User: What chemical problem does this site pose for a binder?

Expert: The target, a DUF2288 domain-containing protein from Paraburkholderia, presents a hydrophobic patch bordered by charged and polar side chains. A binder has to cover the greasy part without stranding polar groups away from water. The structures and the effects of every edit are computed, not measured.

User: Here are the sequences.

Target: MVWFIVTPARAGARRRTPPRTNAMLPANTMTSPDTPQSPLYEKLLGETAKIGWTELEHFFARGMLLRVARDLDLVSVAEAIANDDTPQVTQWLSAGLVERVQAETAADFAARDPELWAVVVSPWVCVQERG

Starting binder, 81 residues: SPDIKALEEFIRTIDEAPPEEVPNFPEILKELFEKASEELKPYLRRAMTFLLFMEGMDPKELKKAFVEHLEELLEELKAAQ

Here is the predicted structure of the unmutated complex.
Amino acid sequence: MVWFIVTPARAGARRRTPPRTNAMLPANTMTSPDTPQSPLYEKLLGETAKIGWTELEHFFARGMLLRVARDLDLVSVAEAIANDDTPQVTQWLSAGLVERVQAETAADFAARDPELWAVVVSPWVCVQERG
Amino acid sequence: SPDIKALEEFIRTIDEAPPEEVPNFPEILKELFEKASEELKPYLRRAMTFLLFMEGMDPKELKKAFVEHLEELLEELKAAQ
Repeated sequence: MVWFIVTPARAGARRRTPPRTNAMLPANTMTSPDTPQSPLYEKLLGETAKIGWTELEHFFARGMLLRVARDLDLVSVAEAIANDDTPQVTQWLSAGLVERVQAETAADFAARDPELWAVVVSPWVCVQERG
Repeated sequence: SPDIKALEEFIRTIDEAPPEEVPNFPEILKELFEKASEELKPYLRRAMTFLLFMEGMDPKELKKAFVEHLEELLEELKAAQ
């Protein structure tokens, strides 16, 4: 199984884009979109996909599967890894918020088959349980 | 290029090392990093992060995975030059 085959979910970043024009006239802006994230963040967001444990198992076997704590933004973690933000990654590792998936976690995922979301930052697959 | 040759030599050193040398890889990598060009340093920093995540893995498997990762970094460096 080629790990590059994971198909990202289409990001819904555009849900805020086309507002209405039912406004009286403020100067020339009706609705402002949210401040955009970085281009890298948007790319990684678009590549984030829902996935089942059976598709991740071989990444775990190779030691390439990273668990991201539910409190963190999965895409922000992936971006920091891609940007080589070593201080931030070290902090998350020290706090146990990002870690290589160990056998106990793998067995739990295999048994429960929870909703998992993943994004690839070569050679890593970052996974987060949602739900 | 000197950067490519430096990384190729490092890969050869890691690949030829026996598994009991794995605990020394971070120090060897740090020494290369300190001498490295500014263009090479980002690649070596990614290699350092790789070793950080791989702590506790079986030494034989860690070495194999590290060599594969370094070869991918080498290909990226070649494409960038």

If you tried F53W in the binder, what outcome for binding would you anticipate?

Expert: A large predicted decline. The binder's Phe53, on helix 3, sits among target Leu66, Ile81, Val89, Leu93, Val98 and Trp124, with its backbone hydrogen-bonded to target Arg100. With tryptophan, no reliable bound arrangement emerges, perhaps because the double ring is too big for this pocket.

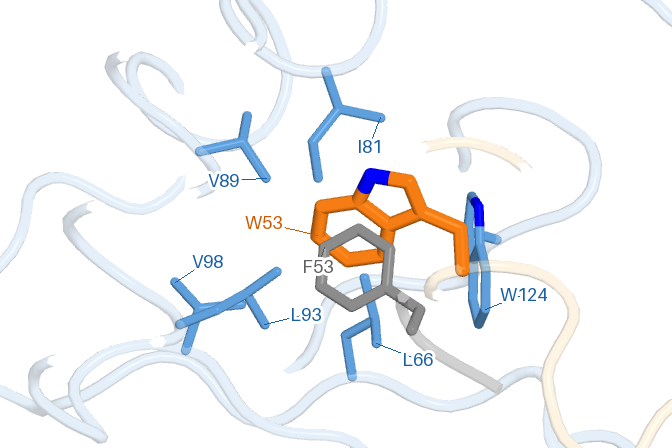
F53W beside target Leu66, Ile81, Val89, Leu93, Val98 and Trp124, with the old side chain gray, the new one orange and target residues blue. In every panel, a dashed line is a polar contact in that particular model; the discussion ignores those that don't recur across predictions.

User: Is the M48H variant a gain, a loss or neutral for binding?

Expert: Neutral, by prediction. Met48, on binder helix 3, has no consistent partner. Histidine reaches target Phe4, while binder Leu52 leaves target Leu93 and binder Glu68 loses its salt bridge to target Arg62. The starting design remains the current lead.

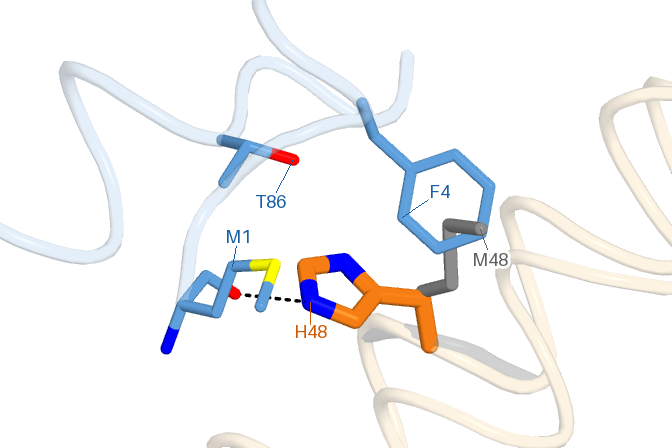
M48H with target Met1, Phe4 and Thr86, the old binder overlaid on the new pose.

User: Consider M54F. Does it raise, lower or preserve binding?

Expert: It lowers predicted binding. Met54, on binder helix 3, lies against target Gly63, Met64 and Trp124. Phenylalanine trades Gly63 for Arg100, which binder Phe53 now also leans on. However, binder Glu55 loses its backbone hydrogen bond to Arg100, and binder Leu52 and Phe53 lose target Leu93 and Val98, respectively. A rigid ring may settle less easily here than flexible methionine.

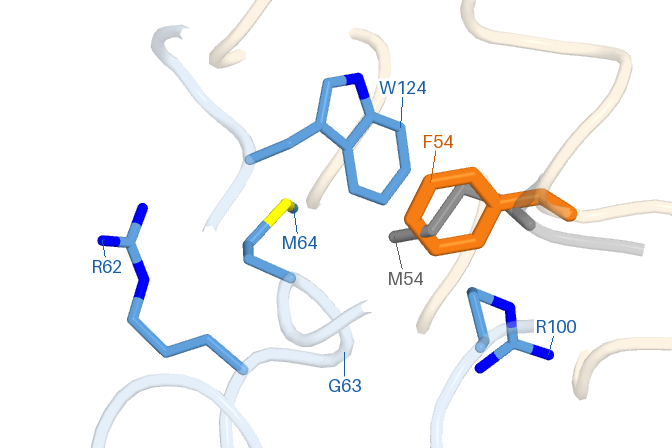
M54F with target Arg62, Gly63, Met64, Arg100 and Trp124.

User: What would you anticipate from R45K?

Expert: A predicted improvement, making this the current lead. Arg45, on binder helix 3, forms a salt bridge with target Asp84. Lysine rests against Asp84 without that bridge, and binder Thr49 gains a hydrogen bond to it, though binder Leu52 loosens from target Leu93. The slimmer side chain may let the threonine approach.

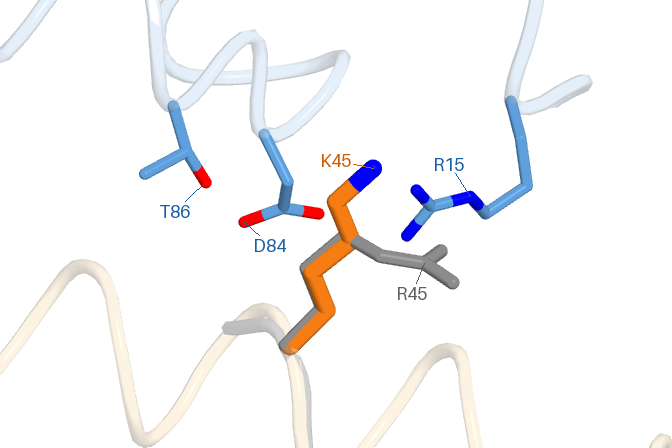
R45K with target Arg15, Asp84 and Thr86, the old binder overlaid on the new pose.

User: With Lys45 in place, how would you label M48H?

Expert: A predicted loss. Where the binder's methionine has no regular contact, histidine now meets target Thr86. That added contact doesn't explain the decline.

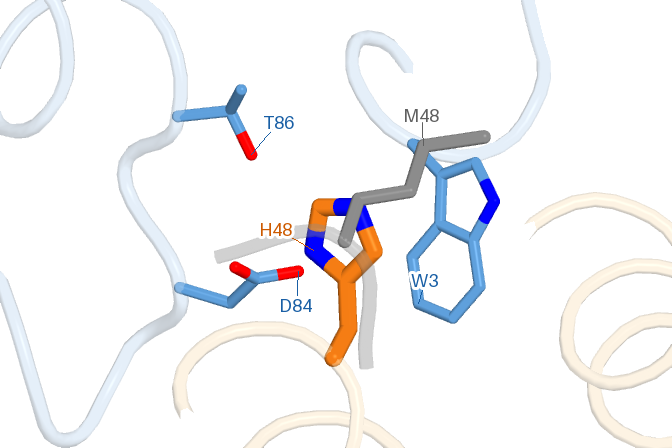
M48H with target Trp3, Asp84 and Thr86.

User: Does A65Y raise, lower or preserve binding?

Expert: The prediction is lower binding. Ala65, on binder helix 4, only grazes target Met64, whereas tyrosine presses against both Met64 and Arg62. The ring may crowd this edge of the site more than it fills it.

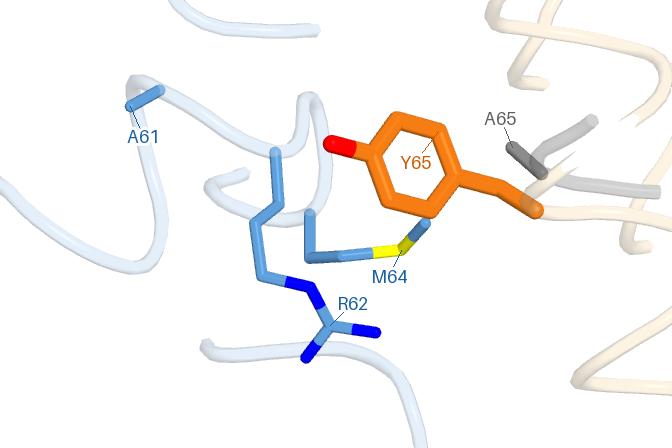
A65Y with target Ala61, Arg62 and Met64.

User: What would happen if you tried L52V?

Expert: A large decline is predicted. Leu52, on binder helix 3, brushes target Thr86, Val89, Thr90 and Leu93. So does valine, and binder Thr49 even adds a hydrogen bond to Thr86. The contacts give little explanation, but valine branches next to the backbone, which generally suits a helix less well.

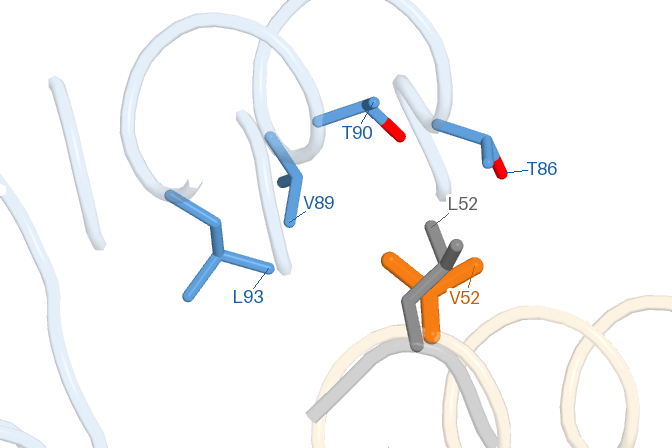
L52V with target Thr86, Val89, Thr90 and Leu93.

User: Is P42L a gain, a loss or neutral?

Expert: A computed loss. Proline and leucine both just skim target Asp84 from binder helix 3, so the contacts leave the cause open.

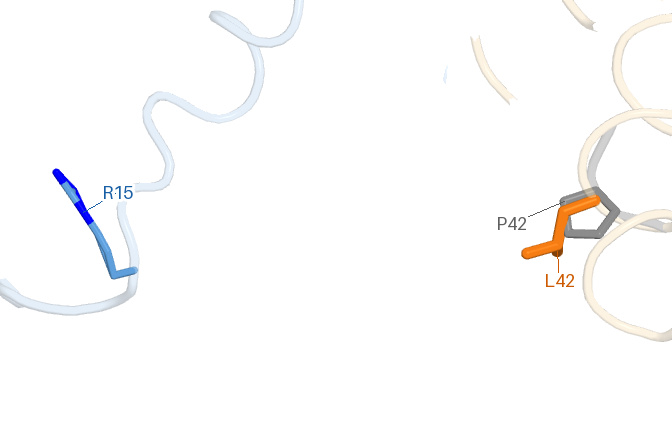
P42L with target Arg15.

User: Consider E68W. Which way does binding move?

Expert: Predicted binding is preserved. Glu68, on binder helix 4, gives up its salt bridge with target Arg62, and tryptophan lies against target Pro123. Aromatic rings pair well with proline, so one contact may offset the other. The current lead keeps its glutamate.

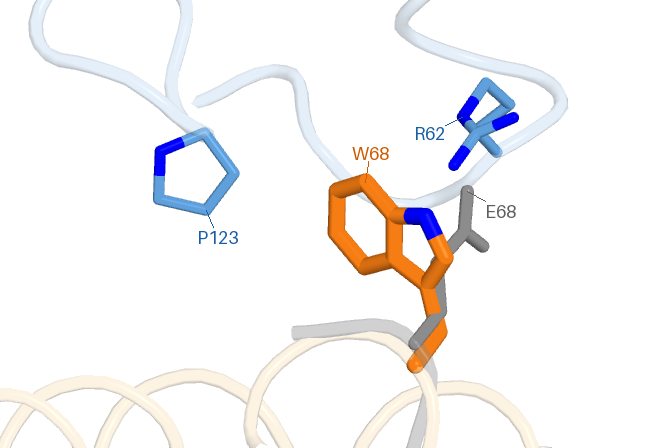
E68W with target Arg62 and Pro123.

User: What outcome would you expect for F53Y?

Expert: A steep predicted decline. Binder Phe53 occupies the target's hydrophobic pocket, and tyrosine yields no dependable bound structure. Its hydroxyl probably needs both room and a polar partner, which these greasy walls are ill suited to supply.

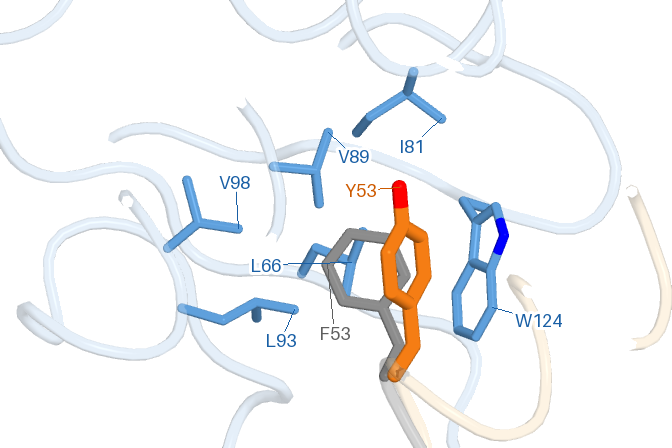
F53Y with target Leu66, Ile81, Val89, Leu93, Val98 and Trp124.

User: How would you classify the F50H variant?

Expert: A large predicted loss. Phe50, on binder helix 3, covers target Met64, Pro123 and Trp124, and histidine keeps only the last two. Binder Met54 also loses Met64, binder His69 loses target Pro123, and binder Glu68's bridge to target Arg62 breaks. The smaller, more polar ring seems a poor match for this hydrophobic surface.

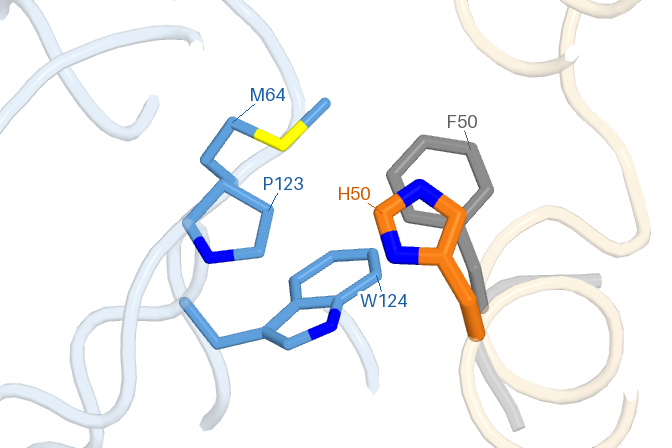
F50H with target Met64, Pro123 and Trp124.

User: Does E72D strengthen binding, weaken it or leave it alone?

Expert: It weakens modelled binding. Neither side chain holds a lasting contact with the target from binder helix 4. Aspartate's lower preference for helices is one possible cause.

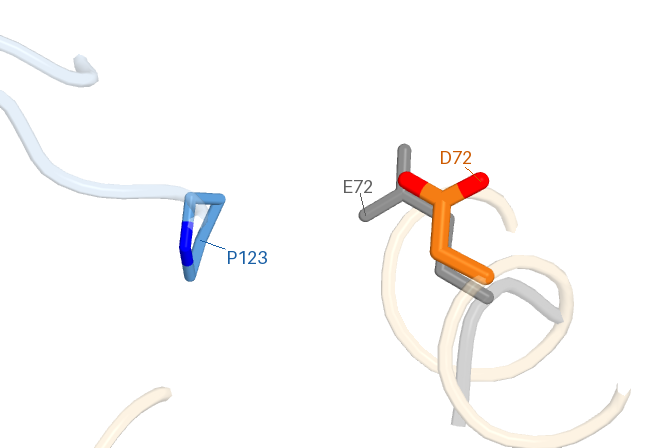
E72D with target Pro123.

User: And if you tried L52I?

Expert: Expect a large decline. Isoleucine still grazes target Thr86, Thr90 and Leu93, but loses leucine's light touch on Val89, and the binder shifts position. Like valine, it branches beside the backbone, which suggests that shape matters here as well as greasiness.

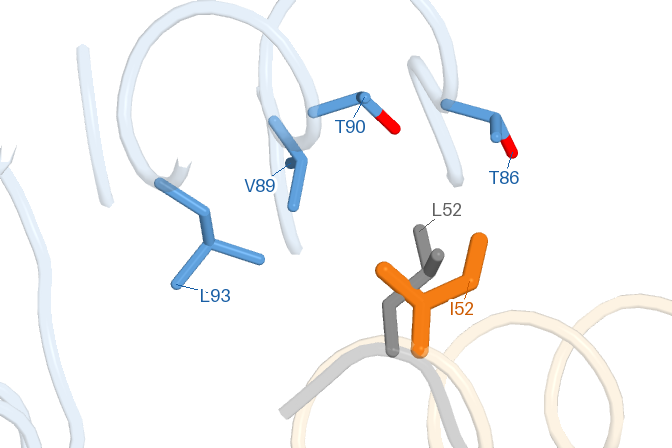
L52I with target Thr86, Val89, Thr90 and Leu93.

User: Gain, loss or neutral for M57G?

Expert: A predicted loss. In the current lead, Met57 rests on target Arg100 from a binder loop, and glycine hardly reaches it. Binder Met54 picks up Arg100, but binder Glu55 loses its backbone bond there and binder Glu68 parts from target Arg62. Glycine may leave the loop too flexible.

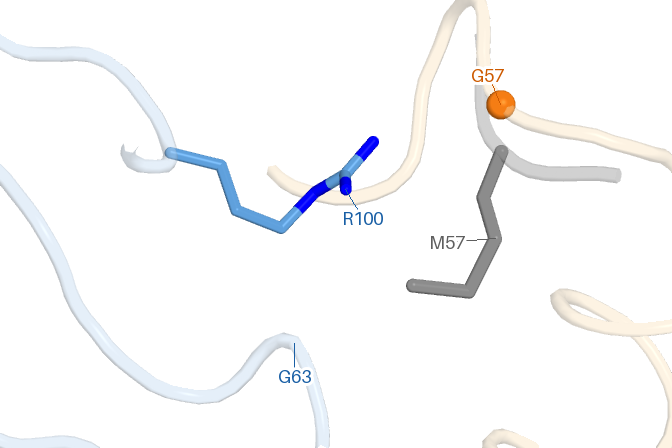
M57G with target Gly63 and Arg100.

User: Does P42Q raise, lower or preserve binding?

Expert: It is predicted to lower it. Glutamine, like proline, makes only glancing contact with target Asp84, but binder Arg46 and Thr49 both lose their hold on that residue. Since leucine also fares worse, proline's rigidity may help position this end of helix 3.

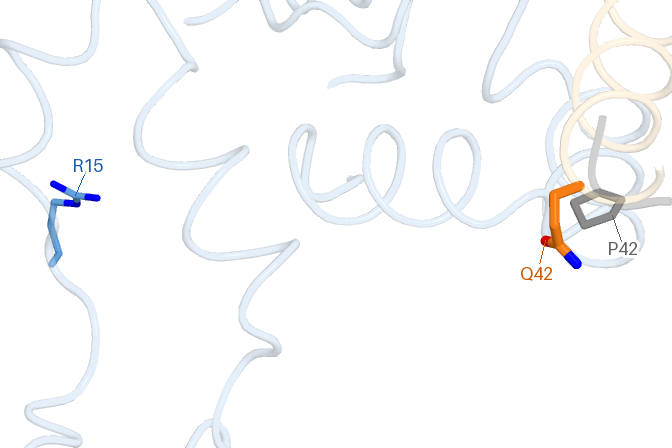
P42Q with target Arg15.

User: What would you anticipate from F50W?

Expert: A large computed decline. Tryptophan keeps target Trp124 but loses Met64 and Pro123. Binder Leu52 regains target Leu93, while binder Thr49, Met57 and Glu68 separate from target Asp84, Arg100 and Arg62, respectively. Taken with histidine, this suggests that the surface favors phenylalanine's particular size and nonpolar ring.

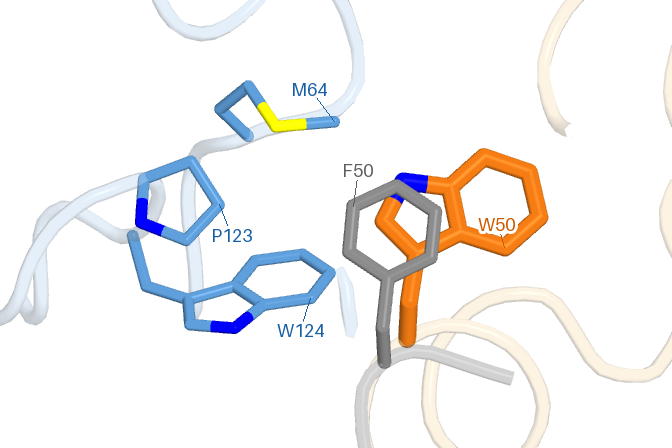
F50W with target Met64, Pro123 and Trp124.

User: What label does the F53I variant get?

Expert: A large predicted gain, and it becomes the current lead, retaining Lys45. Isoleucine keeps target Leu66 and Trp124 and the backbone bond to Arg100, against which it now also rests. It gives up Ile81, Val89, Leu93 and Val98, but binder Leu52 settles onto Val89 and Leu93. A compact side chain may let the helix seat better, consistent with the declines for both larger rings.

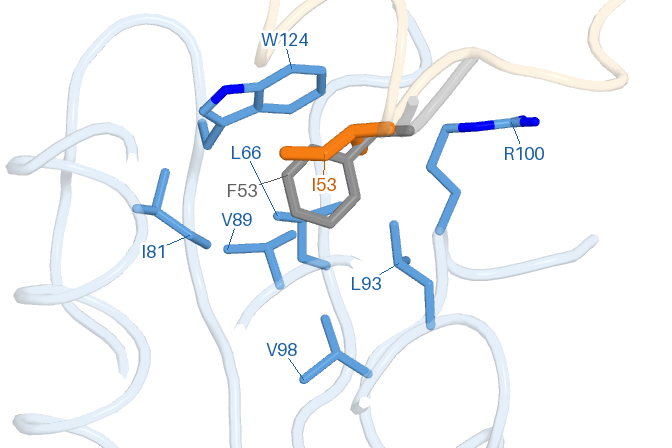
F53I with target Leu66, Ile81, Val89, Leu93, Val98, Arg100 and Trp124.

User: Consider M48H alongside Lys45 and Ile53. What happens to binding?

Expert: Predicted binding falls. Unlike the unengaged methionine, histidine hydrogen-bonds to target Asp84 and lies against it and Thr86. The binder shifts, bringing its Thr49 onto target Ile81, but its Leu52 leaves target Leu93, and its Ile53 and Glu55 both lose their backbone bonds to target Arg100. The new contacts apparently come at the expense of more valuable ones.

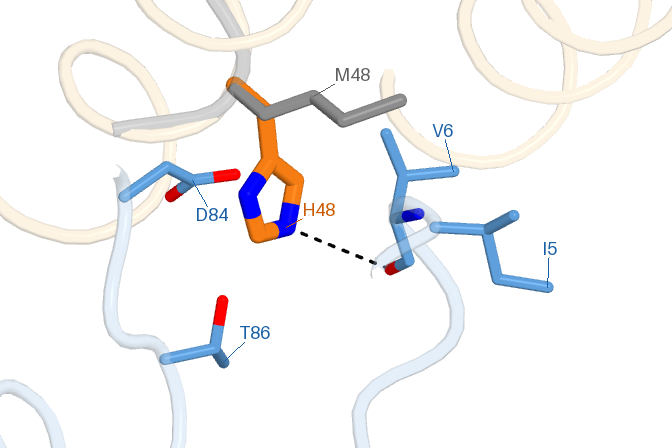
M48H with target Ile5, Val6, Asp84 and Thr86, the old binder overlaid on the new pose.

User: Which design comes out best overall?

Expert: The one carrying R45K and F53I. It is predicted to bind far better than the start, with a confidently modelled interface.

Final binder: SPDIKALEEFIRTIDEAPPEEVPNFPEILKELFEKASEELKPYLKRAMTFLLIMEGMDPKELKKAFVEHLEELLEELKAAQ

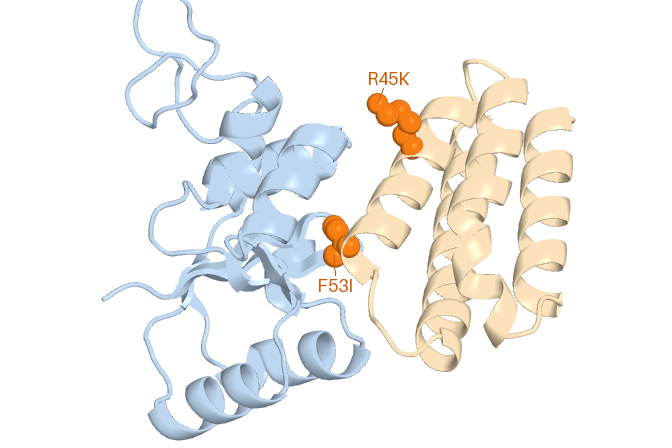
The final complex, with the target pale blue, the binder pale orange and the side chains that differ from the start as orange spheres.

User: So what does this target want from a binder?

Expert: The predictions favor a closely fitted hydrophobic face on binder helix 3. They prefer phenylalanine at 50, over target Met64, Pro123 and Trp124; leucine at 52, against Thr86, Val89 and Leu93; compact isoleucine at 53, against Leu66, Arg100 and Trp124; and flexible methionine at 54, against Met64, Arg100 and Trp124.

Around that face, binder Lys45, Arg46 and Thr49 engage target Asp84, the backbones of binder Ile53 and Glu55 hydrogen-bond to target Arg100, and binder His69 meets target Pro123. The favored design also keeps its own Pro42, Met57 and Glu72.

In the binder, the predictions argue against larger rings at 53, a bigger or more polar ring at 50, branching next to the backbone at 52, phenylalanine at 54 and tyrosine at 65. Histidine at 48 adds contacts without improving predicted binding, so a new contact is best judged by what it does to the rest of the interface.